Engineer: The target is an RNA-binding S4 domain-containing protein from a Chitinophagaceae bacterium: MEKEKLRLDKYLWAIRLFKTRSQAGDACDNGKVKFNRENTKASRSVQVGDEYEVKTENKRWVIKVTGLLFKRVQYIDAIKFYTDITPPEELDRIQFQAAVFHTGKRMSKQGRPSKKDKRDLDSFMDI

The starting nanobody, numbered sequentially along its chain, is: DVQLQASGGGSVQAGGSLRLSCVASQNVFINTIVGWYRQVPGSQRERVALIQADKTYYAGSVEGRFTISRDNAKNSIYLQMNNLKPEDSAVYYCRANFFQDYWGQGTQVTVSS

Predicted structure:
């Protein structure tokens, strides 16, 4: 008998890159998840060592699978199952986007996340 | 709720050393992208040093003089700054990037001639 295969949508949901398994599946179907720089299916069997590009609302992740995770766990445990290898240029882009927001309106609110950003994070962290 | 607290800044003479510390309220430095940035008034924050996947990256202007490190047992990252120059004067911010982008409040470094 073959061992249970871990679907990509389940894995991405389990490590908390998406709030629900349906959202993870939709991301795969809508081209927001790539394997070897090509779109990949939600049903792909995940292997340790796989590298995925994953677009979420706030970040264009690149991750390397370091362990298989079949159930959704708290964030502190989820981060044990992948390594974040996102290019530093994406971190610069995220910083620039935040700085333009504050500069475009006023400098008085530098560094403070929006109410929406905080709410989205709380959902990811199961808060 | 994740909070980063930066400390260790101060005033030193050129050629001196400082060690910056950043403590997280939760264990968010494991397997995430973490680092130090600096900012002078009127400029964007510039990347100084990063740790990503056990590799370190440095801005060319600080390579060989600065060392970033991580102590997961203390939920902390550090920046050892040696042979400081006046152009290193800035506010230094620690950063942890994972589900959201977290920044410390900054610590001032002032290097006098």
């Amino acid at each position: 008998m073959e061992k249970e295969k871990l679907r990509l949508d389940k894995y991405l949901w389990a490590i908390r890159l998406f709030k629900t398994r349906s959202q993870a599946g939709d991301a795969c179907d809508n081209g927001k998840v790539k394997f070897n720089r090509e779109n990949t299916k939600a049903s792909r069997s995940v292997q340790v060592g796989d590298e995925y590009e994953v677009k979420t609302e706030n970040k264009r992740w690149v991750i390397k699978v370091t362990g298989l995770l079949f159930k959704r766990v708290q964030y502190i445990d989820a981060i044990k199952f992948y390594t974040d290898i996102t290019p530093p240029e994406e971190l610069d882009r995220i910083q620039f986007q935040a700085a333009v927001f504050h500069t475009g309106k006023r400098m008085s609110k530098q560094g403070r996340p929006s109410k929406k950003d905080k709410r989205d994070l709380d959902s990811f962290m199961d808060i | 709720d994740v909070q980063l607290q930066a400390s260790g800044g101060g005033s030193v003479q050129a050629g001196g050393s400082l060690r910056l510390s950043c403590v997280a309220s939760q264990n968010v430095f494991i397997n995430t992208i973490v680092g130090w940035y600096r900012q002078v008034p009127g400029s964007q924050r510039e990347r100084v040093a990063l740790i990503q996947a056990d590799k370190t990256y440095y801005a060319g202007s600080v390579e060989g003089r600065f060392t970033i490190s991580r102590d997961n047992a203390k939920n902390s990252i550090y920046l050892q700054m040696n042979n400081l120059k006046p152009e290193d004067s800035a506010v230094y911010y620690c950063r942890a990037n994972f589900f959201q982008d977290y920044w410390g409040q900054g610590t001032q470094v002032t290097v006098s001639s």

Analyst: Every structure and outcome here is a prediction, and none comes from measurement.

Engineer: How does the binder fare with Arg95Tyr, Phe98Ile and Tyr102Val in CDR3?

Analyst: Arg95 rests against the target's Leu91 and hydrogen-bonds to its backbone, Phe98 meets target Tyr75, and Tyr102 grazes target Leu121 and Met125. The variant is a far poorer predicted binder. Ile98 keeps Tyr75, but Tyr95 hardly reaches Leu91 and Val102 has no steady partner. Losing the arginine's hold may contribute.

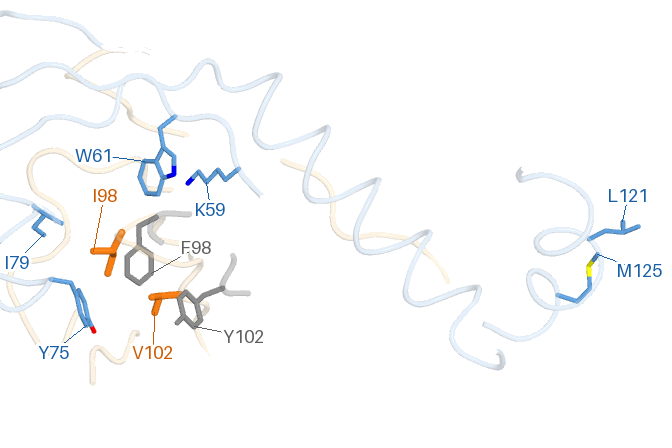
Phe98Ile and Tyr102Val near target Tyr75, Leu121 and Met125, with old side chains gray, new ones orange and target residues blue. These views use one predicted model apiece and draw its polar contacts as dashes; only those that persist from model to model count as bonds in the text.

Engineer: What about Val28Ile in CDR1?

Analyst: Val28 has no lasting target contact. Predicted binding is essentially unchanged, so the starting design remains the template. Ile28 reaches the target's Ile76, a contact that apparently adds little.

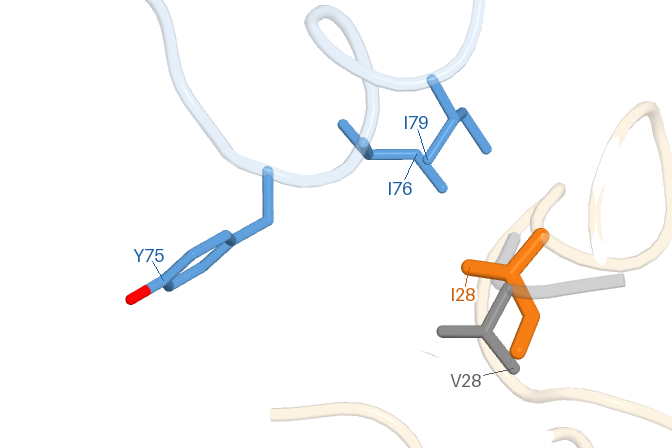
Val28Ile beside target Tyr75, Ile76 and Ile79.

Engineer: And Asn97Gln, Phe98Trp and Phe99Tyr, all in CDR3?

Analyst: On the target, Asn97 hydrogen-bonds to Lys59 and touches Leu91, Phe98 meets Tyr75, and Phe99 sits among Arg16, Trp61, Tyr75 and Phe124. Together the mutations are predicted to weaken binding. Gln97 keeps both partners and Trp98 covers more surface, but Tyr99 trades Tyr75 and Phe124 for target Leu121. Its hydroxyl may suit this largely nonpolar site poorly.

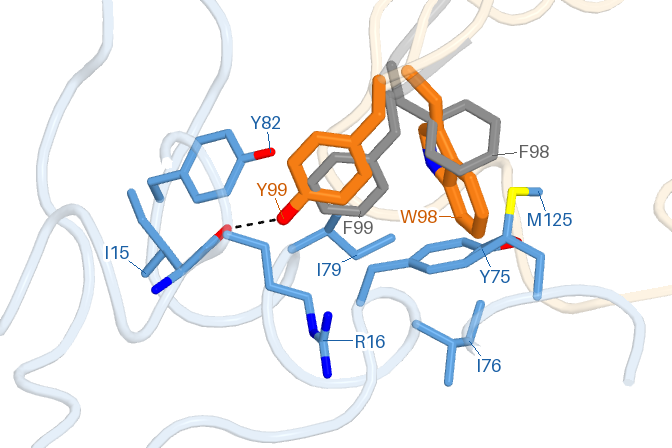
Phe99Tyr and Phe98Trp among target Arg16, Tyr75, Ile76 and Ile79.

Engineer: What do Gln26Glu and Ile33Asp do in CDR1?

Analyst: Gln26 brushes the target's Tyr75, while Ile33 lies against its Asp84, Thr86 and Leu91. The pair is predicted to destabilize the complex severely. Glu26 and Asp33 form salt bridges with target Lys118 and Lys59, but sit near target Asp122 and Asp84, and binder Asn97 loses its contacts. Repulsion and that displacement probably outweigh the bridges.

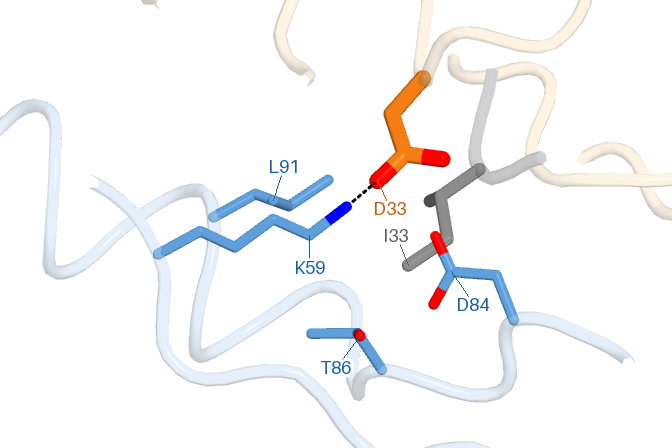
Ile33Asp near target Lys59, Asp84 and Leu91.

Engineer: Suppose Ile30Lys and Ile33His in CDR1 come with Phe99Val.

Analyst: Ile30 skims target Ile79, Ile33 covers the target's Asp84 and Leu91 patch, and Phe99 occupies its aromatic cluster. Binding is predicted to weaken. Lys30 stays marginal and His33 adds hydrogen bonds to target Asp84 and Thr86, but Val99 scarcely reaches the cluster. The missing ring is a plausible cause.

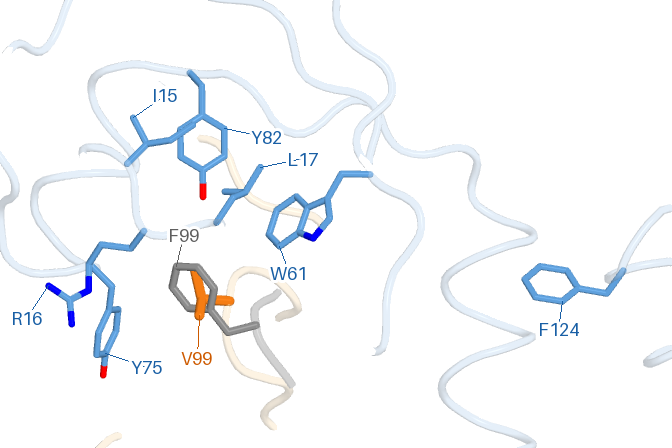
Phe99Val amid target Arg16, Trp61, Tyr75 and Phe124.

Engineer: How about Phe98Tyr with Asp101Asn in CDR3?

Analyst: Phe98 leans on target Tyr75, and Asp101 on target Ile94. This variant is predicted to stabilize the complex and becomes the template. In a shifted pose, Tyr98 adds target Trp61 and hydrogen-bonds through its own backbone to target Lys59, while Asn101 makes only glancing contacts. The loop may simply be seated better.

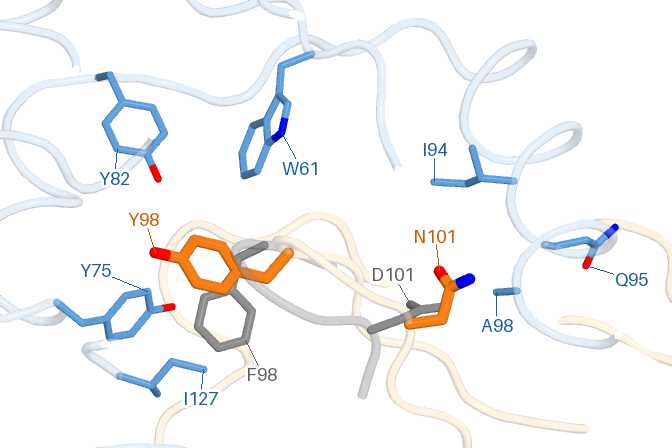
Phe98Tyr and Asp101Asn with target Trp61, Tyr75 and Ile94.

Engineer: What does Phe99Ile do on that template?

Analyst: Phe99 now nestles against the target's Leu17, Thr56 and Trp61. The result is a poorer predicted binder. Ile99 keeps only Trp61 of these and picks up target Phe124, suggesting that a branched hydrophobe cannot replace the flat ring.

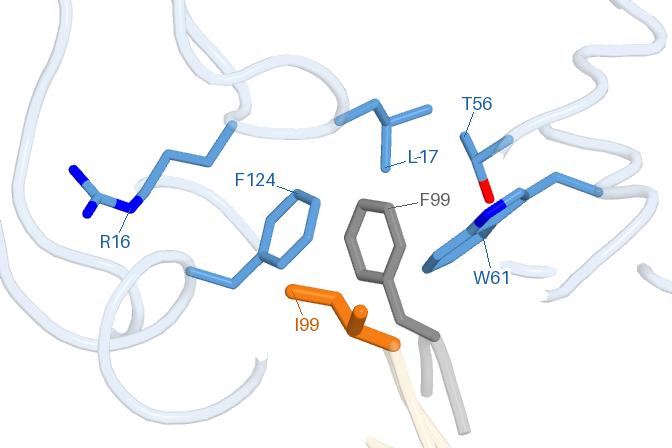
Phe99Ile beside target Leu17, Thr56, Trp61 and Phe124.

Engineer: And Val28Lys, Asn97Val and Tyr98Met together?

Analyst: Val28 has no regular partner. Asn97 and Tyr98 both hydrogen-bond to the target's Lys59, with Asn97 also on its Leu91 and Tyr98 on its Trp61 and Tyr75. The combination is predicted to destabilize the complex. Lys28 stays free, both bonds vanish, and Met98 keeps only Tyr75, so the cost probably lies in CDR3.

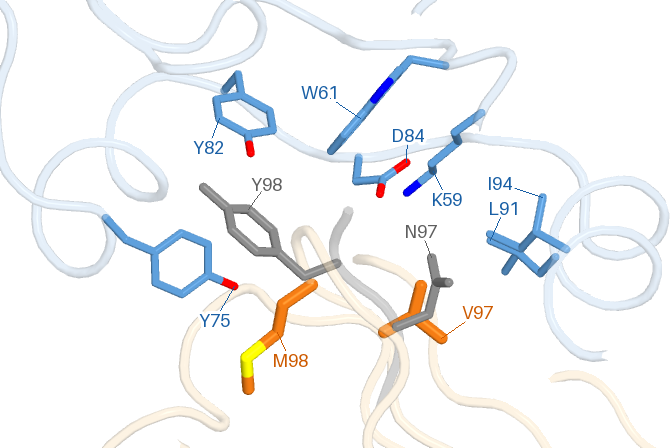
Tyr98Met and Asn97Val near target Lys59, Trp61, Tyr75 and Leu91.

Engineer: What happens with the reversion Tyr98Phe alone?

Analyst: Tyr98 engages target Lys59, Trp61 and Tyr75. Removing its hydroxyl is predicted to weaken binding. Phe98 lies on target Tyr75 and Ile79, without the Lys59 bond. This isolates a benefit of tyrosine, perhaps through loop placement, since the lost bond comes from its backbone.

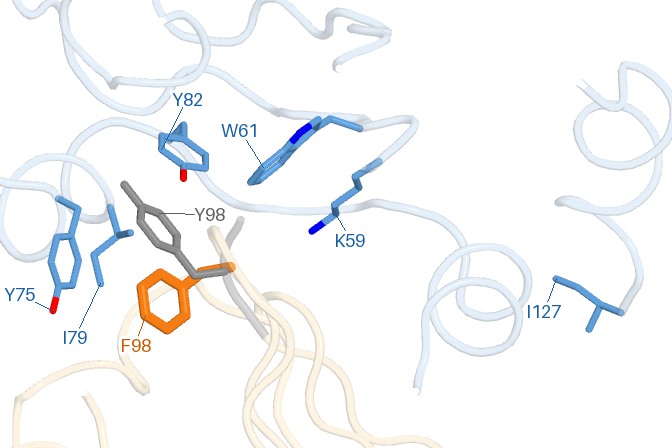
Tyr98Phe with target Lys59, Trp61, Tyr75 and Ile79.

Engineer: Consider Ile33Arg and Phe99Ile, with Ala53Met in CDR2.

Analyst: On the target, Ile33 contacts Asp84 and Leu91, Phe99 contacts Leu17, Thr56 and Trp61, and Ala53 grazes Thr83. Binding is predicted to weaken sharply. Arg33 bonds to the backbone of target Thr86 while binder Gln52 loses its bond there. Met53 stays peripheral and Ile99 retains only Trp61. Disturbing two patches at once may explain the size of the loss.

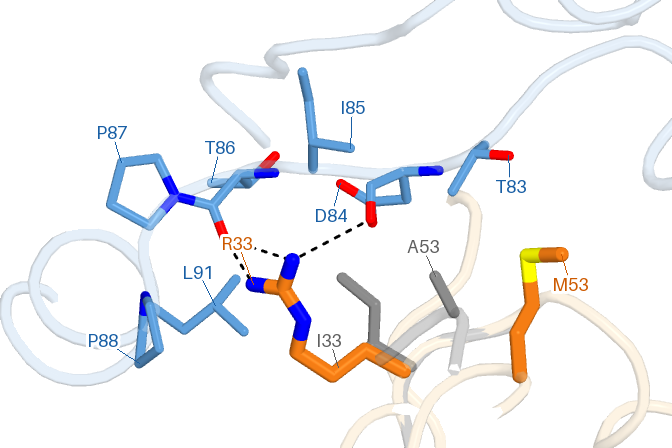
Ile33Arg and Ala53Met near target Thr83, Thr86 and Leu91, with the old binder laid onto the new pose.

Engineer: What about Ile33Asn, plus Leu50Tyr in CDR2?

Analyst: Ile33 sits on target Asp84 and Leu91, and Leu50 just reaches target Pro88 and Leu91. This is a poorer predicted binder. Asn33 hydrogen-bonds to Asp84 and Tyr50 rests on Pro88, but binder Gln52 loses its bond to the Asp84 backbone. The new polar contact may not repay the cost of shedding water.

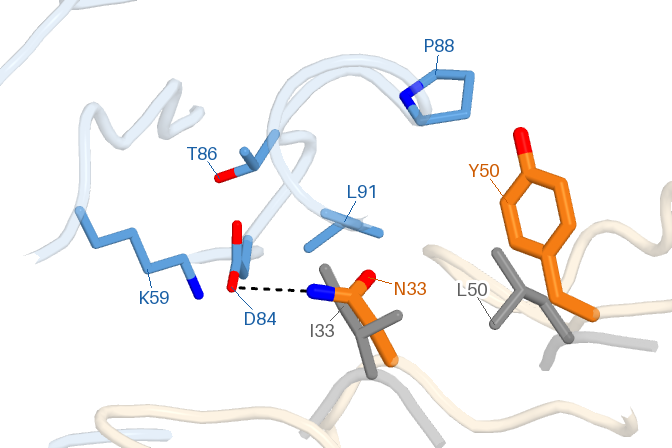
Ile33Asn and Leu50Tyr beside target Asp84, Pro88 and Leu91.

Engineer: And Phe99Gly?

Analyst: That removes the ring lying against target Leu17, Thr56 and Trp61, and is predicted to destabilize the complex greatly. Gly99 makes only faint contacts, and the binder's Tyr98 loses target Lys59 and Trp61. The ring probably both fills space and steadies its neighbor, whereas glycine loosens the loop.

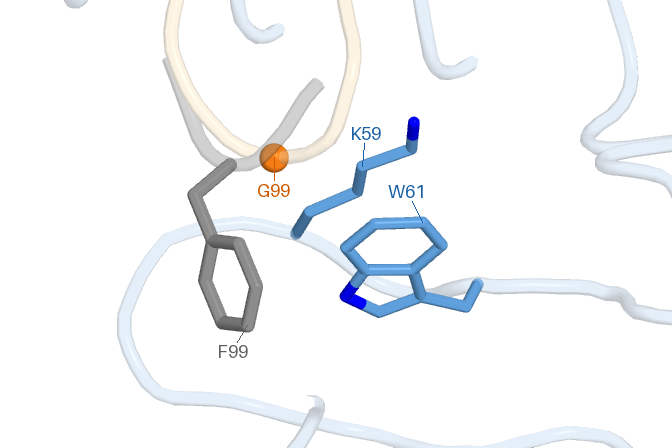
Phe99Gly near target Lys59 and Trp61, with the old binder laid onto the new pose.

Engineer: How does Phe99Trp compare with the template?

Analyst: It replaces the same ring at the same three target residues, and is predicted to weaken binding. Trp99 keeps target Leu17 and Thr56 but exchanges Trp61 for Phe124. The site seems to select for phenylalanine's size and shape, beyond aromatic character alone.

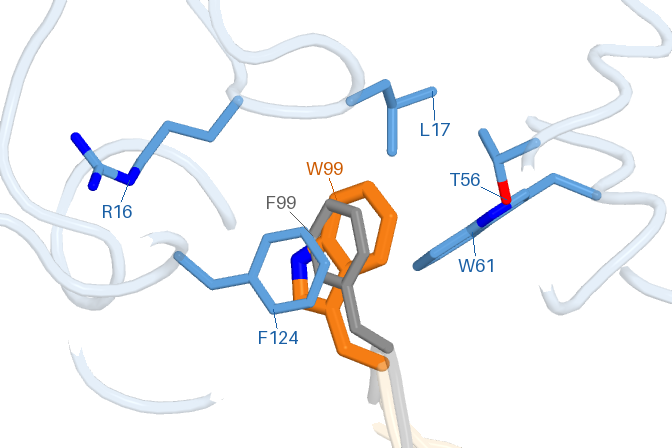
Phe99Trp among target Leu17, Thr56, Trp61 and Phe124.

Engineer: What comes of Ile33Arg with Tyr102Gly?

Analyst: Ile33 meets target Asp84 and Leu91, while Tyr102 only brushes target Ile127. The variant is a much poorer predicted binder. No reliable pose emerges, so contacts cannot explain the result.

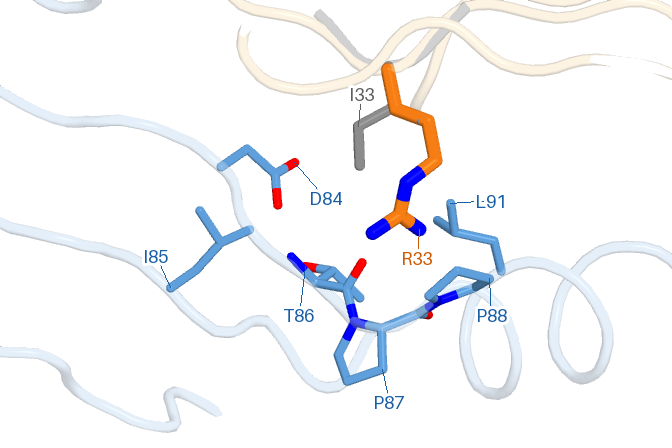
Ile33Arg near target Asp84 and Leu91, with the variant laid onto the template's pose.

Engineer: And Gln52Leu in CDR2 with Tyr98Asp?

Analyst: Gln52 hydrogen-bonds to the target's backbone at Asp84 and Thr86 and touches its Ile85, while Tyr98 engages its Lys59, Trp61 and Tyr75. These mutations are predicted to weaken binding drastically. The pose is too uncertain to read, though leucine's side chain cannot form hydrogen bonds, and aspartate is probably a poor partner for aromatic rings.

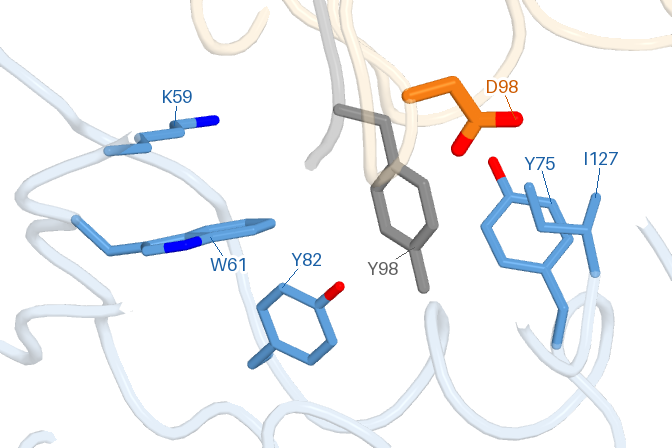
Tyr98Asp near target Lys59, Trp61 and Tyr75, with the variant laid onto the template's pose.

Engineer: What about Ile30Val, Gln52Trp and Phe99Leu?

Analyst: Ile30 contacts target Ile76 and Ile79, Gln52 holds the target's Asp84 to Thr86 stretch, and Phe99 fills its Trp61 site. The set is predicted to destabilize the complex severely. Trp52 spreads along target Ile85 to Pro88, but Val30 hardly touches, Leu99 has no steady partner, and binder Tyr98 loses target Lys59 and Trp61. The CDR3 losses may dominate.

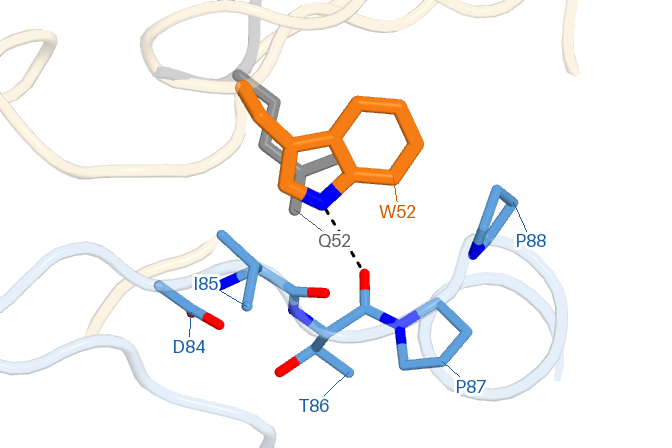
Gln52Trp along target Asp84 to Pro88.

Engineer: What does Gln26Trp do?

Analyst: Gln26 makes no consistent contact in this template. Predicted binding stays about level, and the mutation is not kept. Trp26 reaches target Asp120 and Leu121, perhaps too far toward the rim to matter.

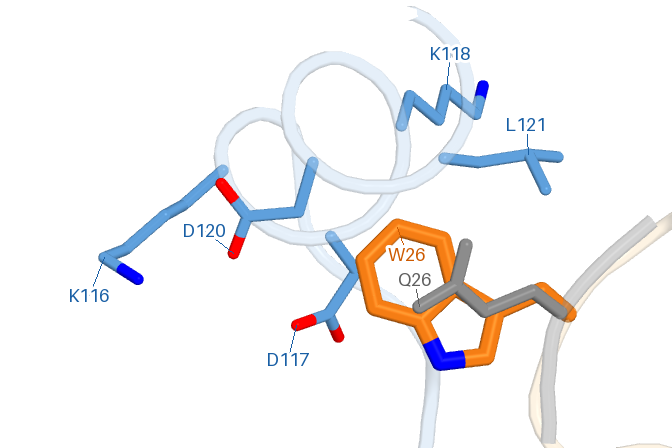
Gln26Trp near target Asp120 and Leu121, with the old binder laid onto the new pose.

Engineer: And Ile33Pro?

Analyst: Ile33 rests on target Asp84 and Leu91. The mutation is predicted to strengthen binding and is carried into the template. Pro33 keeps both partners, and as the pose shifts, binder Asn27 gains target Tyr75 and Ile76 while binder Tyr57 gains target Pro88. Proline may restrain CDR1 in a useful shape while keeping the contact nonpolar.

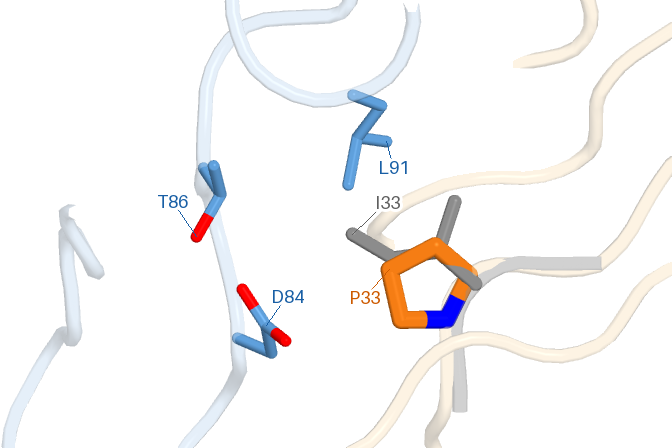
Ile33Pro beside target Asp84, Thr86 and Leu91.

Engineer: How do Gln52Thr, Ala53Gly and Asn101Asp fare?

Analyst: Gln52 bonds to the target's backbone at Asp84 and Thr86, Asn101 does so at Ile94, and Ala53 skims target Thr83 to Ile85. This is a better predicted binder and becomes the template. Thr52 bonds to the target's backbone at Ile85 and Thr86, while Gly53 and Asp101 touch only lightly. Binder Asn31 gains a backbone-to-backbone bond with target Asp84, although Tyr98 loses its bond to target Lys59. Smaller CDR2 residues may allow a closer approach, but no mutation can be credited alone.

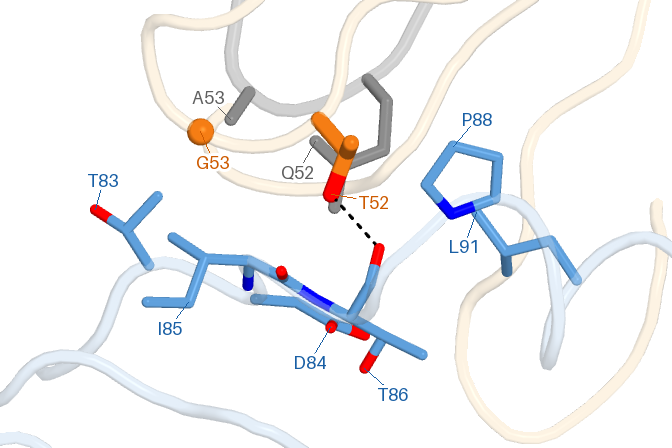
Gln52Thr and Ala53Gly along target Thr83 to Thr86.

Engineer: Which design is best overall?

Analyst: This last template, a far better predicted binder than the start. It carries Ile33Pro, Gln52Thr, Ala53Gly and Phe98Tyr, with Asp101 restored: DVQLQASGGGSVQAGGSLRLSCVASQNVFINTPVGWYRQVPGSQRERVALITGDKTYYAGSVEGRFTISRDNAKNSIYLQMNNLKPEDSAVYYCRANYFQDYWGQGTQVTVSS

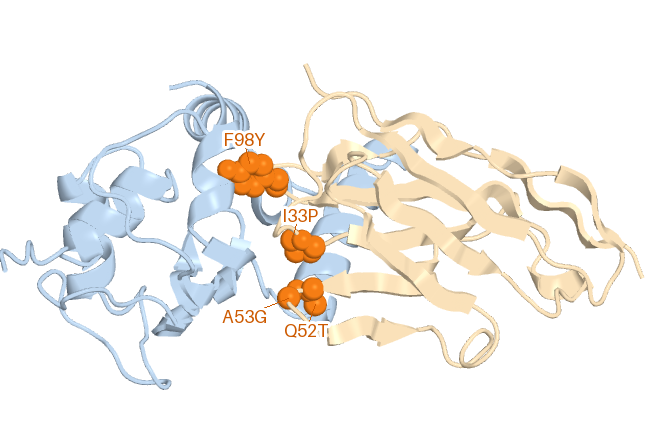
The final complex, with the target pale blue, the binder pale orange and side chains that differ from the start as orange spheres.

Engineer: So what does this target want from a binder?

Analyst: The predictions favor two particular rings in CDR3. Phe99 fits against the target's Arg16, Leu17, Trp61 and Tyr75, and Tyr98 lies on its Tyr75 and Ile79, hydrogen-bonding to their backbones. They also favor compact, nonpolar proline at binder position 33, against target Asp84 and Leu91. Single mutations support all three choices.

Around these, the favored design uses polar side chains to hold the target's backbone: Asn31 at Ile79 and Tyr82, Thr52 at Ile85 and Thr86, and Arg95 at Leu91. Asn97 bonds to target Lys59, and framework Arg47 pairs with target Asp92. Their individual worth is less certain.

The predictions argue against replacing binder Phe99 with anything tried, larger or smaller. From combined mutations only, they also discourage charged or polar residues at 33, bulky hydrophobes at 52, and removing Arg95. Extra contact at 26 or 28 brings no evident predicted gain.